# Minibinder design review: a DUF4351 domain-containing protein

The target is a DUF4351 domain-containing protein from Ectothiorhodospira.

Target sequence: MPYVNTIERVEREKALQQGVEQGLEQGVGQGRQLEARRILQRQLSKRFGELPDWVSEQLEAADVDQLEAWSDEILFAESLDALFRH

Starting binder: SRAAYFRRILRERAREFLERGKDNERLALRIFRELARYVNEARDAGAPDPAAEFLLAMEIIIERAIRRFPRLAPVRDRVFGEIDAREARDRQ

Computed backbone of the complex, before any changes:
Amino acid sequence: MPYVNTIERVEREKALQQGVEQGLEQGVGQGRQLEARRILQRQLSKRFGELPDWVSEQLEAADVDQLEAWSDEILFAESLDALFRH
Amino acid sequence: SRAAYFRRILRERAREFLERGKDNERLALRIFRELARYVNEARDAGAPDPAAEFLLAMEIIIERAIRRFPRLAPVRDRVFGEIDAREARDRQ
């Protein structure tokens, strides 16, 4: 094999490995957000019925920390308005 | 009233979970199992609305606990399965 082909293969493998590692980190973070959103949406629906569009928009915009905070509050919330006003 | 009794218990257990149970696996599990007993107690008392409230609280609490302690997932499935099995036998 030519020496140049060997170097090109090594650099391509490094770039691929870095891309896979970056994609995995982003995928794990997106997966956590999507799962938290799905669970909270289901629990809200069970307690309050069909959710208005503005609730769905709040859930889609929220990060994991905000979704978890709302999950803690759902146990005490009197209404959707009370839950999301905080 | 009977509904007020069950509702007070539910709120007290939920507060205990939020204050201490989120970071304590054994306490989280104890609260979860205690709520399961109240589902059965409410059903035995002919109070299906309180029983449904306990079931929803169980789901909220155990899903929150599983994020911290993932090994609780099989326990969730087992406990809910036991409740469903008991209800199925009682309806016969």

All structures and binding effects here are model predictions, and experiments might show something different.

## Helix 3 and the target's Ile39 to Arg47 stretch

Round 1 tries E63K in helix 3 of the binder, where Glu63 rests against target Ile39. The replacement is predicted to reduce affinity, and the variant has no reliable docked position. The charge reversal may put lysine uncomfortably close to target Arg42.

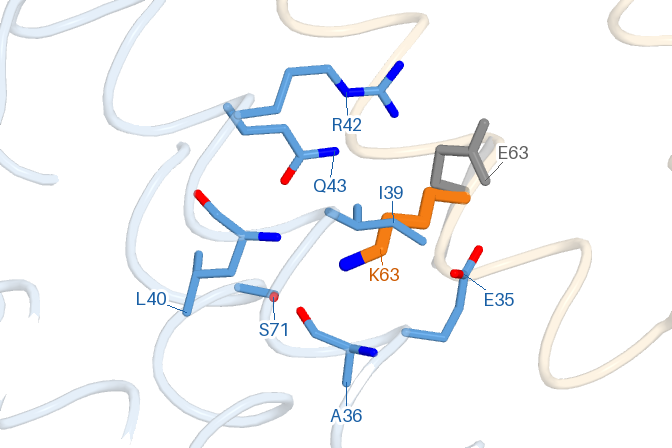
E63K laid onto the earlier pose near target Ile39, Arg42 and Gln43, with the old side chain gray, the new one orange and target residues blue. Throughout, dashed lines are the polar contacts of just the one model drawn; the discussion ignores those that don't recur across predictions.

Round 2 makes I60V, also in helix 3, shortening a side chain that touches target Gln43, Ile74 and Leu75. With it, the binder is expected to hold the target far more tightly. Valine keeps those partners, while binder Arg15 reaches target Phe76, Ala57 reaches Leu75 and Glu59 meets Gln43, although Ala14 leaves Leu75. Removing a carbon probably lets the helix settle more snugly. I60V enters the working design.

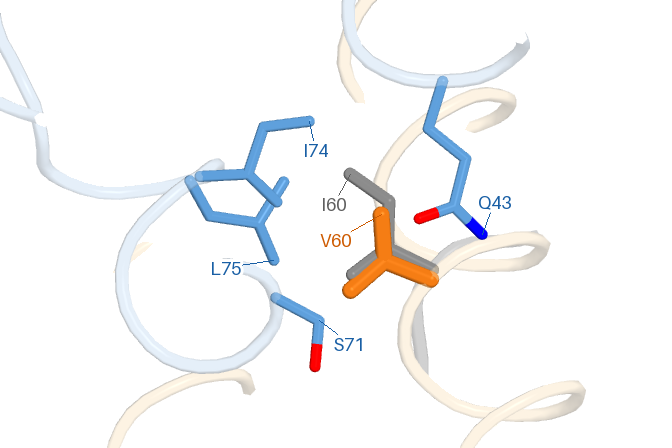
I60V with target Gln43, Ser71, Ile74 and Leu75.

Round 3 tests L56T, a turn away, where binder Leu56 lies against target Gln43, Lys46 and Arg47. Its computed binding is severely impaired relative to the working design, and no dependable complex forms. Short, polar threonine probably cannot cover the aliphatic stems of those target side chains as leucine does.

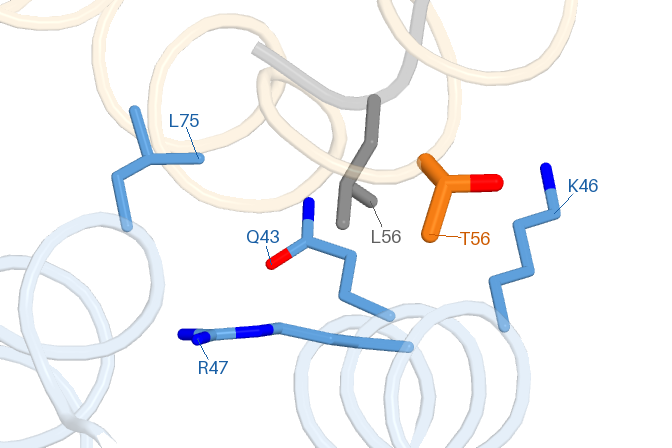
L56T laid onto the earlier pose beside target Gln43, Lys46 and Arg47.

## Around target Asp72, Phe76 and Arg42

Round 4 introduces L18Y in helix 1, where binder Leu18 contacts target Asp72 and Phe76. Engagement with the target is predicted to intensify. Tyrosine keeps both partners and the pose shifts: binder Ile61 meets target Leu75, and Arg67 forms a salt bridge with Asp72. In exchange, binder Arg11 and Arg15 leave Phe76, and Lys22 loses its bridge to Asp72. The gain may come from this reseating as much as from the ring itself. L18Y is carried forward.

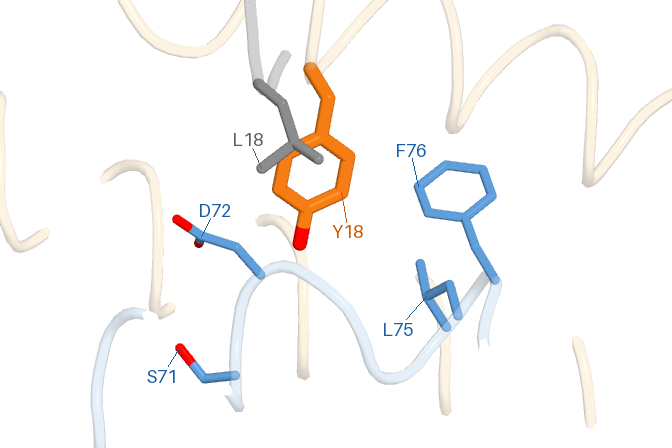
L18Y with target Ser71, Asp72, Leu75 and Phe76.

Round 5 tries E59D in helix 3, where binder Glu59 forms salt bridges with target Arg42 and Lys46 and touches Gln43. The predicted verdict is strongly destabilizing for binding, with no trustworthy pose. Aspartate keeps the charge but is a methylene shorter, so in this setting it may fall short of its partners.

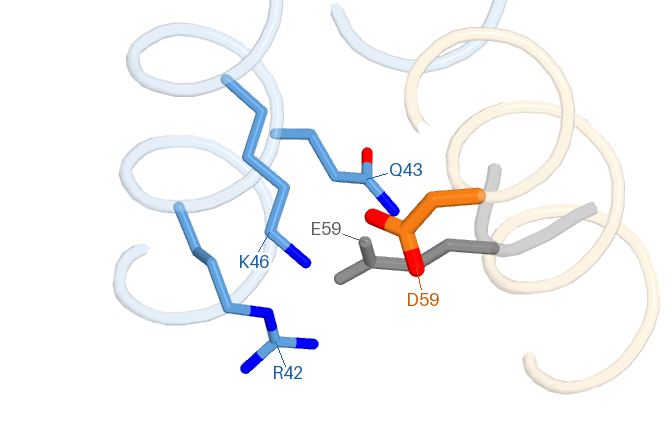
E59D laid onto the earlier pose near target Arg42, Gln43 and Lys46.

Round 6 makes A14F in helix 1, where binder Ala14 sits against target Phe76. The predicted effect is much weaker binding, and the variant finds no settled placement. With the rest of the binder unchanged, there may be too little room for a ring.

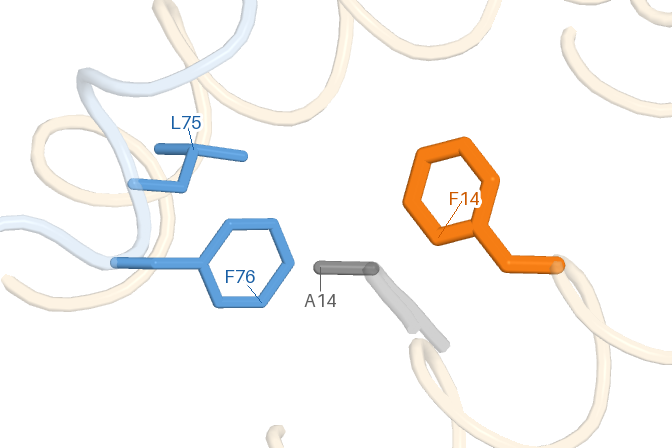
A14F laid onto the earlier pose next to target Leu75 and Phe76.

## Binder positions beside the contact surface

Round 7 tests E19R at a helix 1 position with no lasting target contact. It is classed as sharply reducing predicted affinity, and the docking becomes uncertain. The contacts do not explain this, though a charge reversal could disturb the binder's own structure.

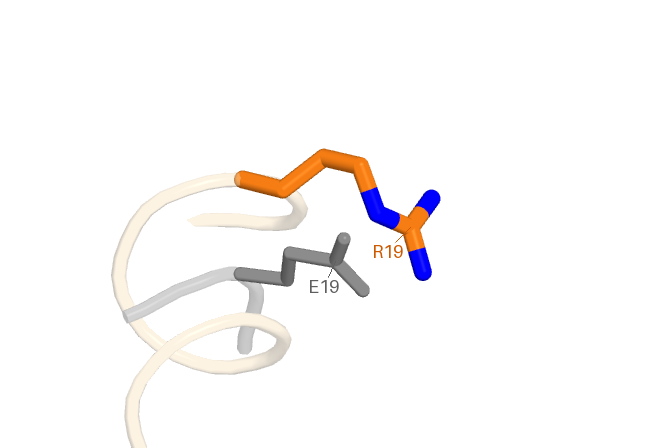
E19R, with no target residue close enough to draw.

Round 8 tries L55K in helix 3, where Leu55 likewise has no regular partner on the target. With lysine there, the binder is expected to bind far more loosely, and it has no credible pose. Leucine may help support the helix that presents binder Leu56 and Glu59, but the contacts offer no direct explanation.

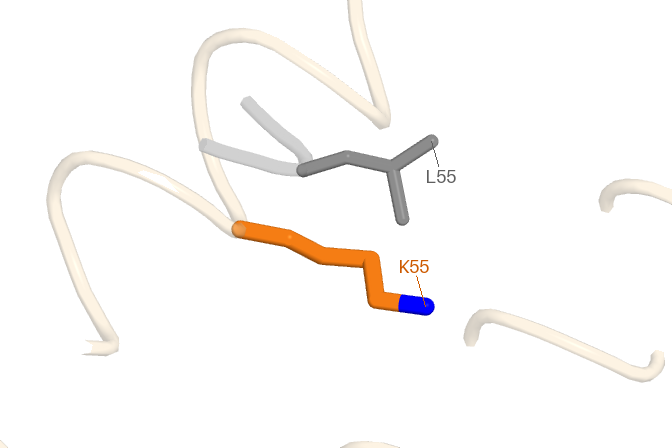
L55K, with no target residue within drawing range.

Round 9 makes D23R in the loop after helix 1, where Asp23 makes no consistent contact with the target. Modelled binding is heavily impaired against the working design, again without a reliable complex. No interface contact accounts for the loss, so lying outside the interface is no guarantee that a position is free to vary.

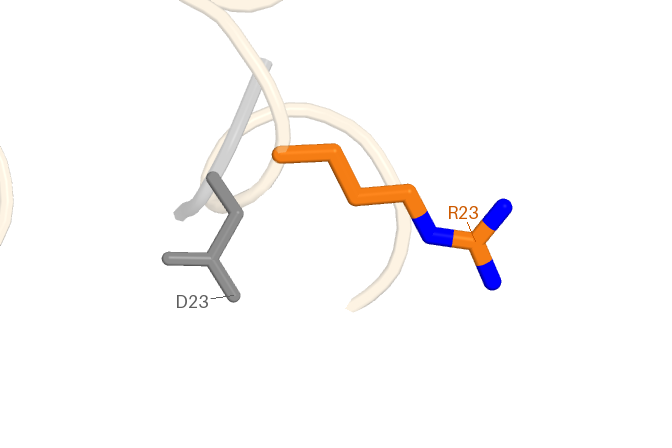
D23R laid onto the earlier pose, with no target residue near enough to show.

## The Leu75 and Phe76 patch and its charged neighbors

Round 10 returns to binder Ala14, which touches target Phe76, with A14I. Engagement is expected to fade a great deal. Isoleucine does contact both target Leu75 and Phe76, so added hydrophobic contact is not enough. Its branched bulk may fit poorly in this arrangement, and it favors a helix less than alanine does.

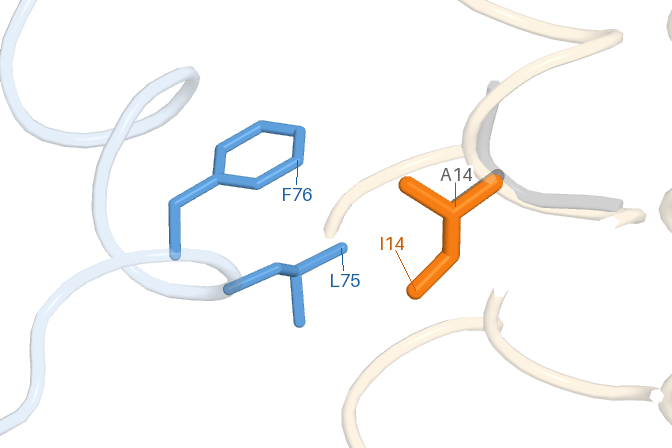
A14I by target Leu75 and Phe76, with the old binder laid onto the new pose.

Round 11 tests R67H in helix 3, where binder Arg67 lies along target Glu68 and forms salt bridges with it and Asp72. The computed verdict is severely destabilizing, and the binder's placement is unresolved. Histidine is shorter and mostly neutral, so it probably cannot serve this acidic patch.

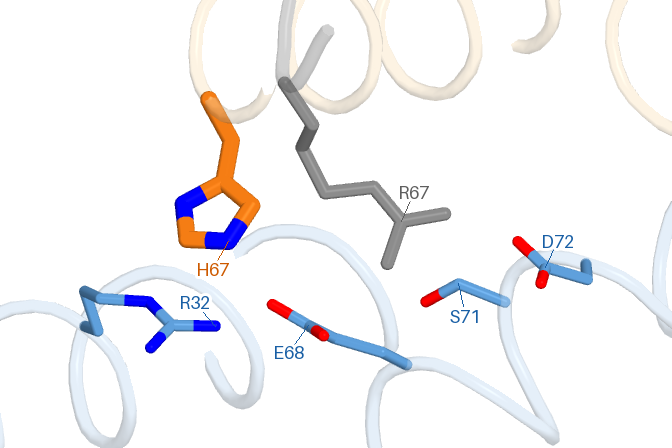
R67H with target Arg32, Glu68, Ser71 and Asp72.

## Binder positions 14 and 59 and their surroundings

Round 12 combines A14F+L56F+E59D. Beforehand, binder Ala14 touches target Phe76, Leu56 lies on Gln43, Lys46 and Arg47, and Glu59 bridges to Arg42 and Lys46 while touching Gln43. The expected effect is that binding gets much weaker.

Binder Phe14 covers target Leu75 and Phe76, Asp59 keeps the salt bridges, and Phe56 trades Lys46 for Ile74 and Leu75. Other gains include a hydrogen bond from binder Tyr18 to target Asp72 and a bridge from Glu63 to Arg42. However, binder Tyr18 leaves Phe76, and Val60 leaves Gln43 and Leu75. The new rings may displace useful packing, but no single replacement can be blamed.

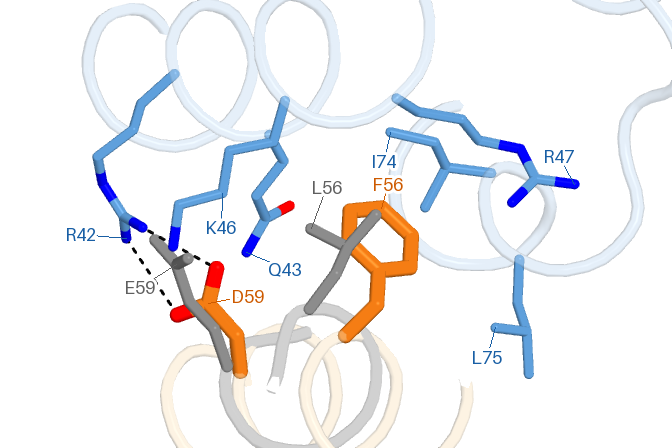
L56F and E59D with target Arg42, Gln43, Lys46, Arg47, Ile74 and Leu75.

Round 13 tries E59I, replacing the binder glutamate that pairs with target Arg42 and Lys46 and touches Gln43. It is predicted to reduce affinity greatly and yields no convincing pose. Isoleucine cannot form salt bridges, which suggests that this basic patch needs an acidic partner.

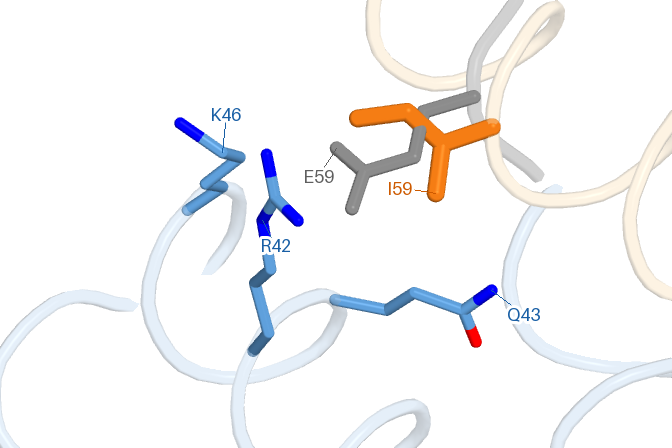
E59I facing target Arg42, Gln43 and Lys46.

Round 14 combines A14F+D49R+E59D. Binder Ala14 and Glu59 start with the same partners as in round 12, and Asp49, in helix 3, has no stable target contact. With these replacements, the binder is expected to bind more tightly.

The pose shifts. Binder Phe14 lies on target Leu75 and Phe76, while Asp59 bridges to Arg42 and Lys46 and both touches and hydrogen-bonds to Gln43. Arg49 has no steady partner. Binder Leu10 gains Leu75 and Phe76, and Arg11 regains Phe76, whereas Tyr18 leaves Phe76 and both Ala57 and Val60 draw back from Leu75.

A14F and E59D each lose alone, and also together with L56F, so the benefit seems to depend on the combination. The new seating may suit both the ring and the shorter acid, but the part played by D49R is not isolated. All three join the working design.

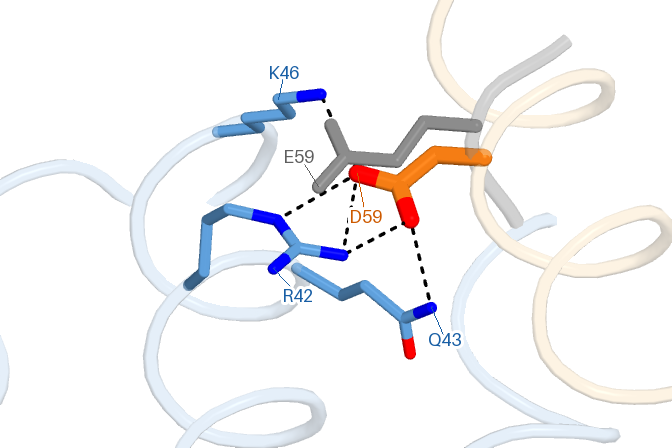
E59D with target Arg42, Gln43 and Lys46.

## The face spanning target Glu68 to Phe76

Round 15 makes A57V in helix 3, where binder Ala57 only grazes target Leu75. Predicted binding is badly impaired compared with the working design. Valine makes fuller contact with Leu75, but binder Leu10 loses target Phe76. The extra bulk may act as a wedge between the surfaces.

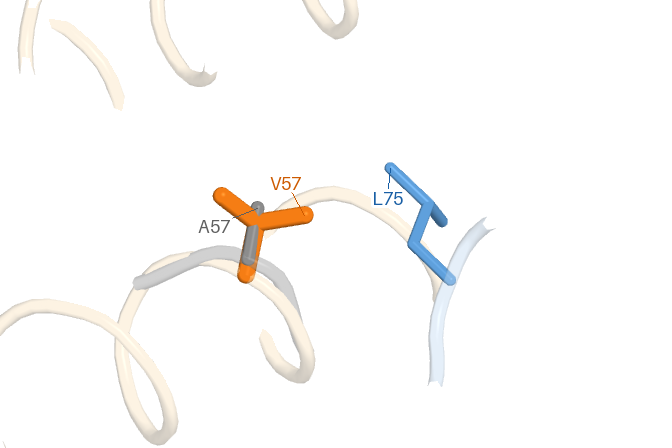
A57V beside target Leu75.

Round 16 tests R64Y in helix 3, where binder Arg64 forms salt bridges with target Glu68 and Asp72. Modelled engagement falls steeply. Tyrosine merely rests against Asp72. Binder Ala57 gains target Leu75, but Leu10 loses it, and Tyr18 loses its hydrogen bond to Asp72. Removing a positive charge from between the target's acids is the probable cost.

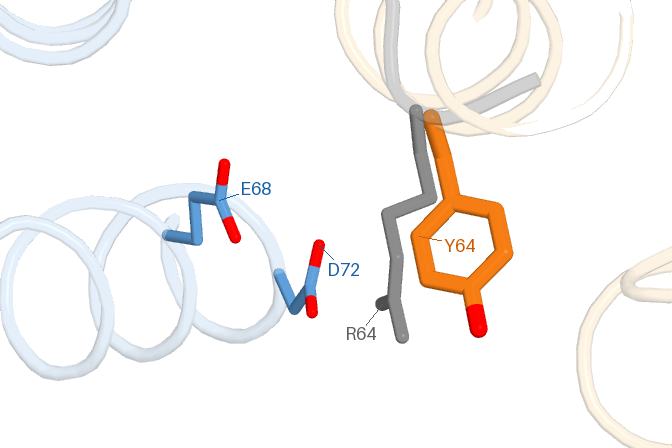
R64Y with target Glu68 and Asp72.

Round 17 tries L56Y, where binder Leu56 now contacts target Gln43, Lys46, Arg47 and Leu75. The modelled verdict is strongly destabilizing, with no well-defined complex. Together with the threonine result and the combination containing phenylalanine, this suggests a site suited to a medium aliphatic side chain.

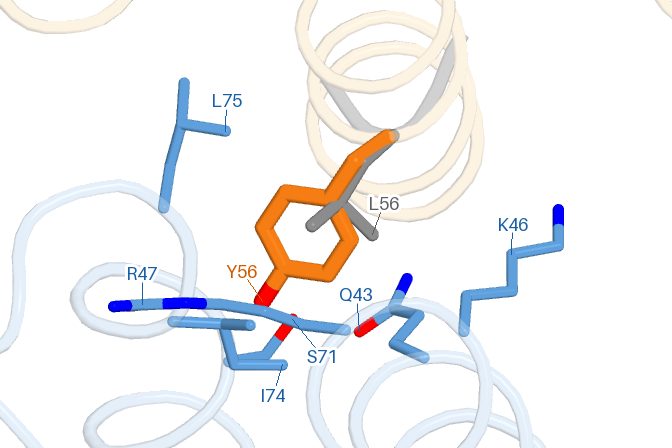
L56Y laid onto the earlier pose among target Gln43, Lys46, Arg47 and Leu75.

Round 18 makes Y18L, restoring the starting residue in helix 1, where binder Tyr18 touches and hydrogen-bonds to target Asp72. The predicted effect is stronger binding. Leucine still contacts Asp72, binder Lys22 recovers its salt bridge there, Leu56 reaches target Ile74, and Ala57 returns to Leu75. Binder Leu10 loses Leu75, Leu56 loses Arg47, and Arg64 loses its bridge to Glu68.

Tyrosine helps in round 4, but with binder Phe14 now covering target Phe76, it may have become surplus bulk that keeps Lys22 from Asp72. Y18L is retained.

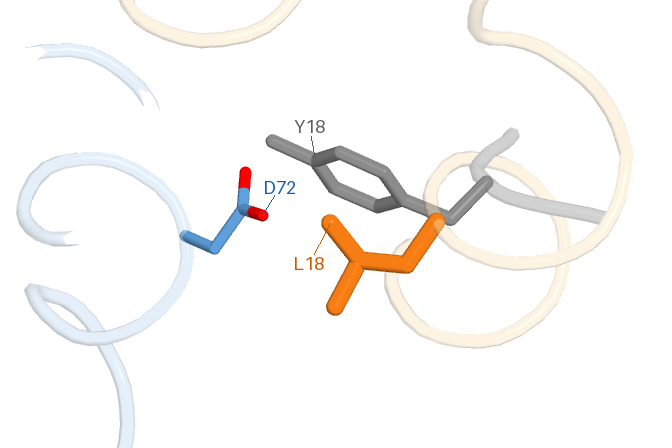
Y18L next to target Asp72.

Round 19 combines F14Q+L18M+E63A. Binder Phe14 covers target Leu75 and Phe76, Leu18 touches Asp72, and Glu63 rests on Ile39 and bridges to Arg42. The set is classed as greatly reducing predicted affinity, and no reliable pose emerges. Losing both an aromatic contact and a salt bridge is a plausible cause, though the individual effects cannot be separated.

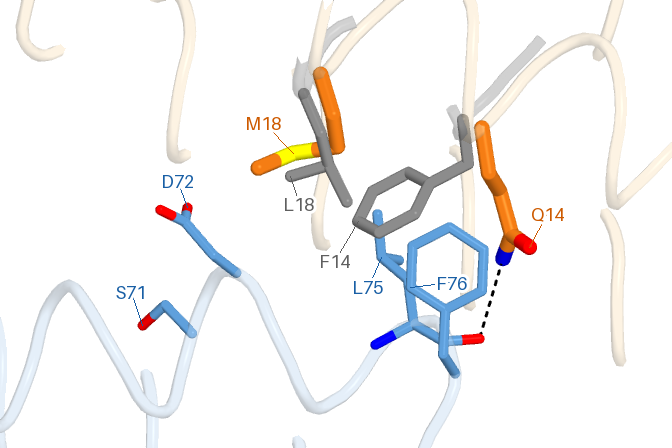
F14Q and L18M with target Ser71, Asp72, Leu75 and Phe76.

## What the target favors

The best design is the one from round 18, carrying A14F+D49R+E59D+I60V. It is predicted to bind far better than the starting binder, with a confidently modelled interface.

Final binder: SRAAYFRRILRERFREFLERGKDNERLALRIFRELARYVNEARDAGAPRPAAEFLLAMDVIIERAIRRFPRLAPVRDRVFGEIDAREARDRQ

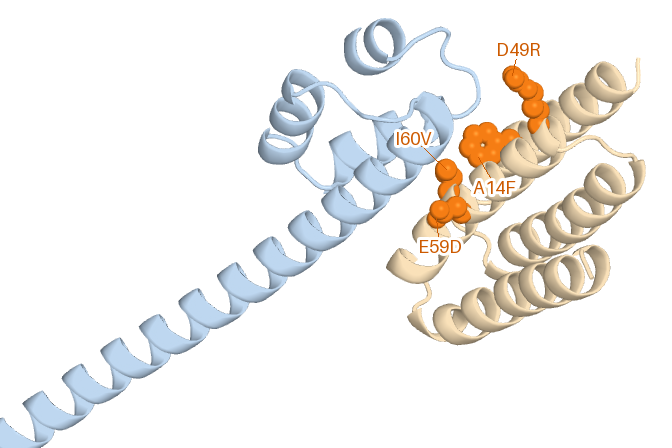
The final complex, with the target pale blue, the binder pale orange and side chains that differ from the start as orange spheres.

The predictions favor hydrophobic cover for target Leu75 and Phe76. Binder Phe14 spans both, with Arg7, Leu10 and Arg11 around Phe76 and a small Ala57 against Leu75. Phe14 is favored only in combination with D49R+E59D. In helix 3, leucine suits binder position 56, against target Gln43, Lys46, Ile74 and Leu75. Valine is preferred to isoleucine at 60, where it ends up against target Ser71.

They also favor complementary charges. Acids at binder positions 59 and 63 pair with target Arg42, with Asp59 also hydrogen-bonding to Gln43 and Glu63 resting on Ile39. On the acidic side, binder Lys22 and Arg64 pair with target Asp72, and Arg67 pairs with Glu68. Arg64 also hydrogen-bonds to target Ser71 and the Glu68 backbone, while Leu18 fits beside Asp72.

The modelled results argue against removing or reversing these charges, enlarging binder Ala57, or putting threonine or an aromatic ring at 56. They also disfavor new positive charges at 19, 23 and 55, although these positions have no steady target contact. Preferences at 14, 18 and 59 change with the rest of the binder, so they are worth retesting whenever the pose shifts.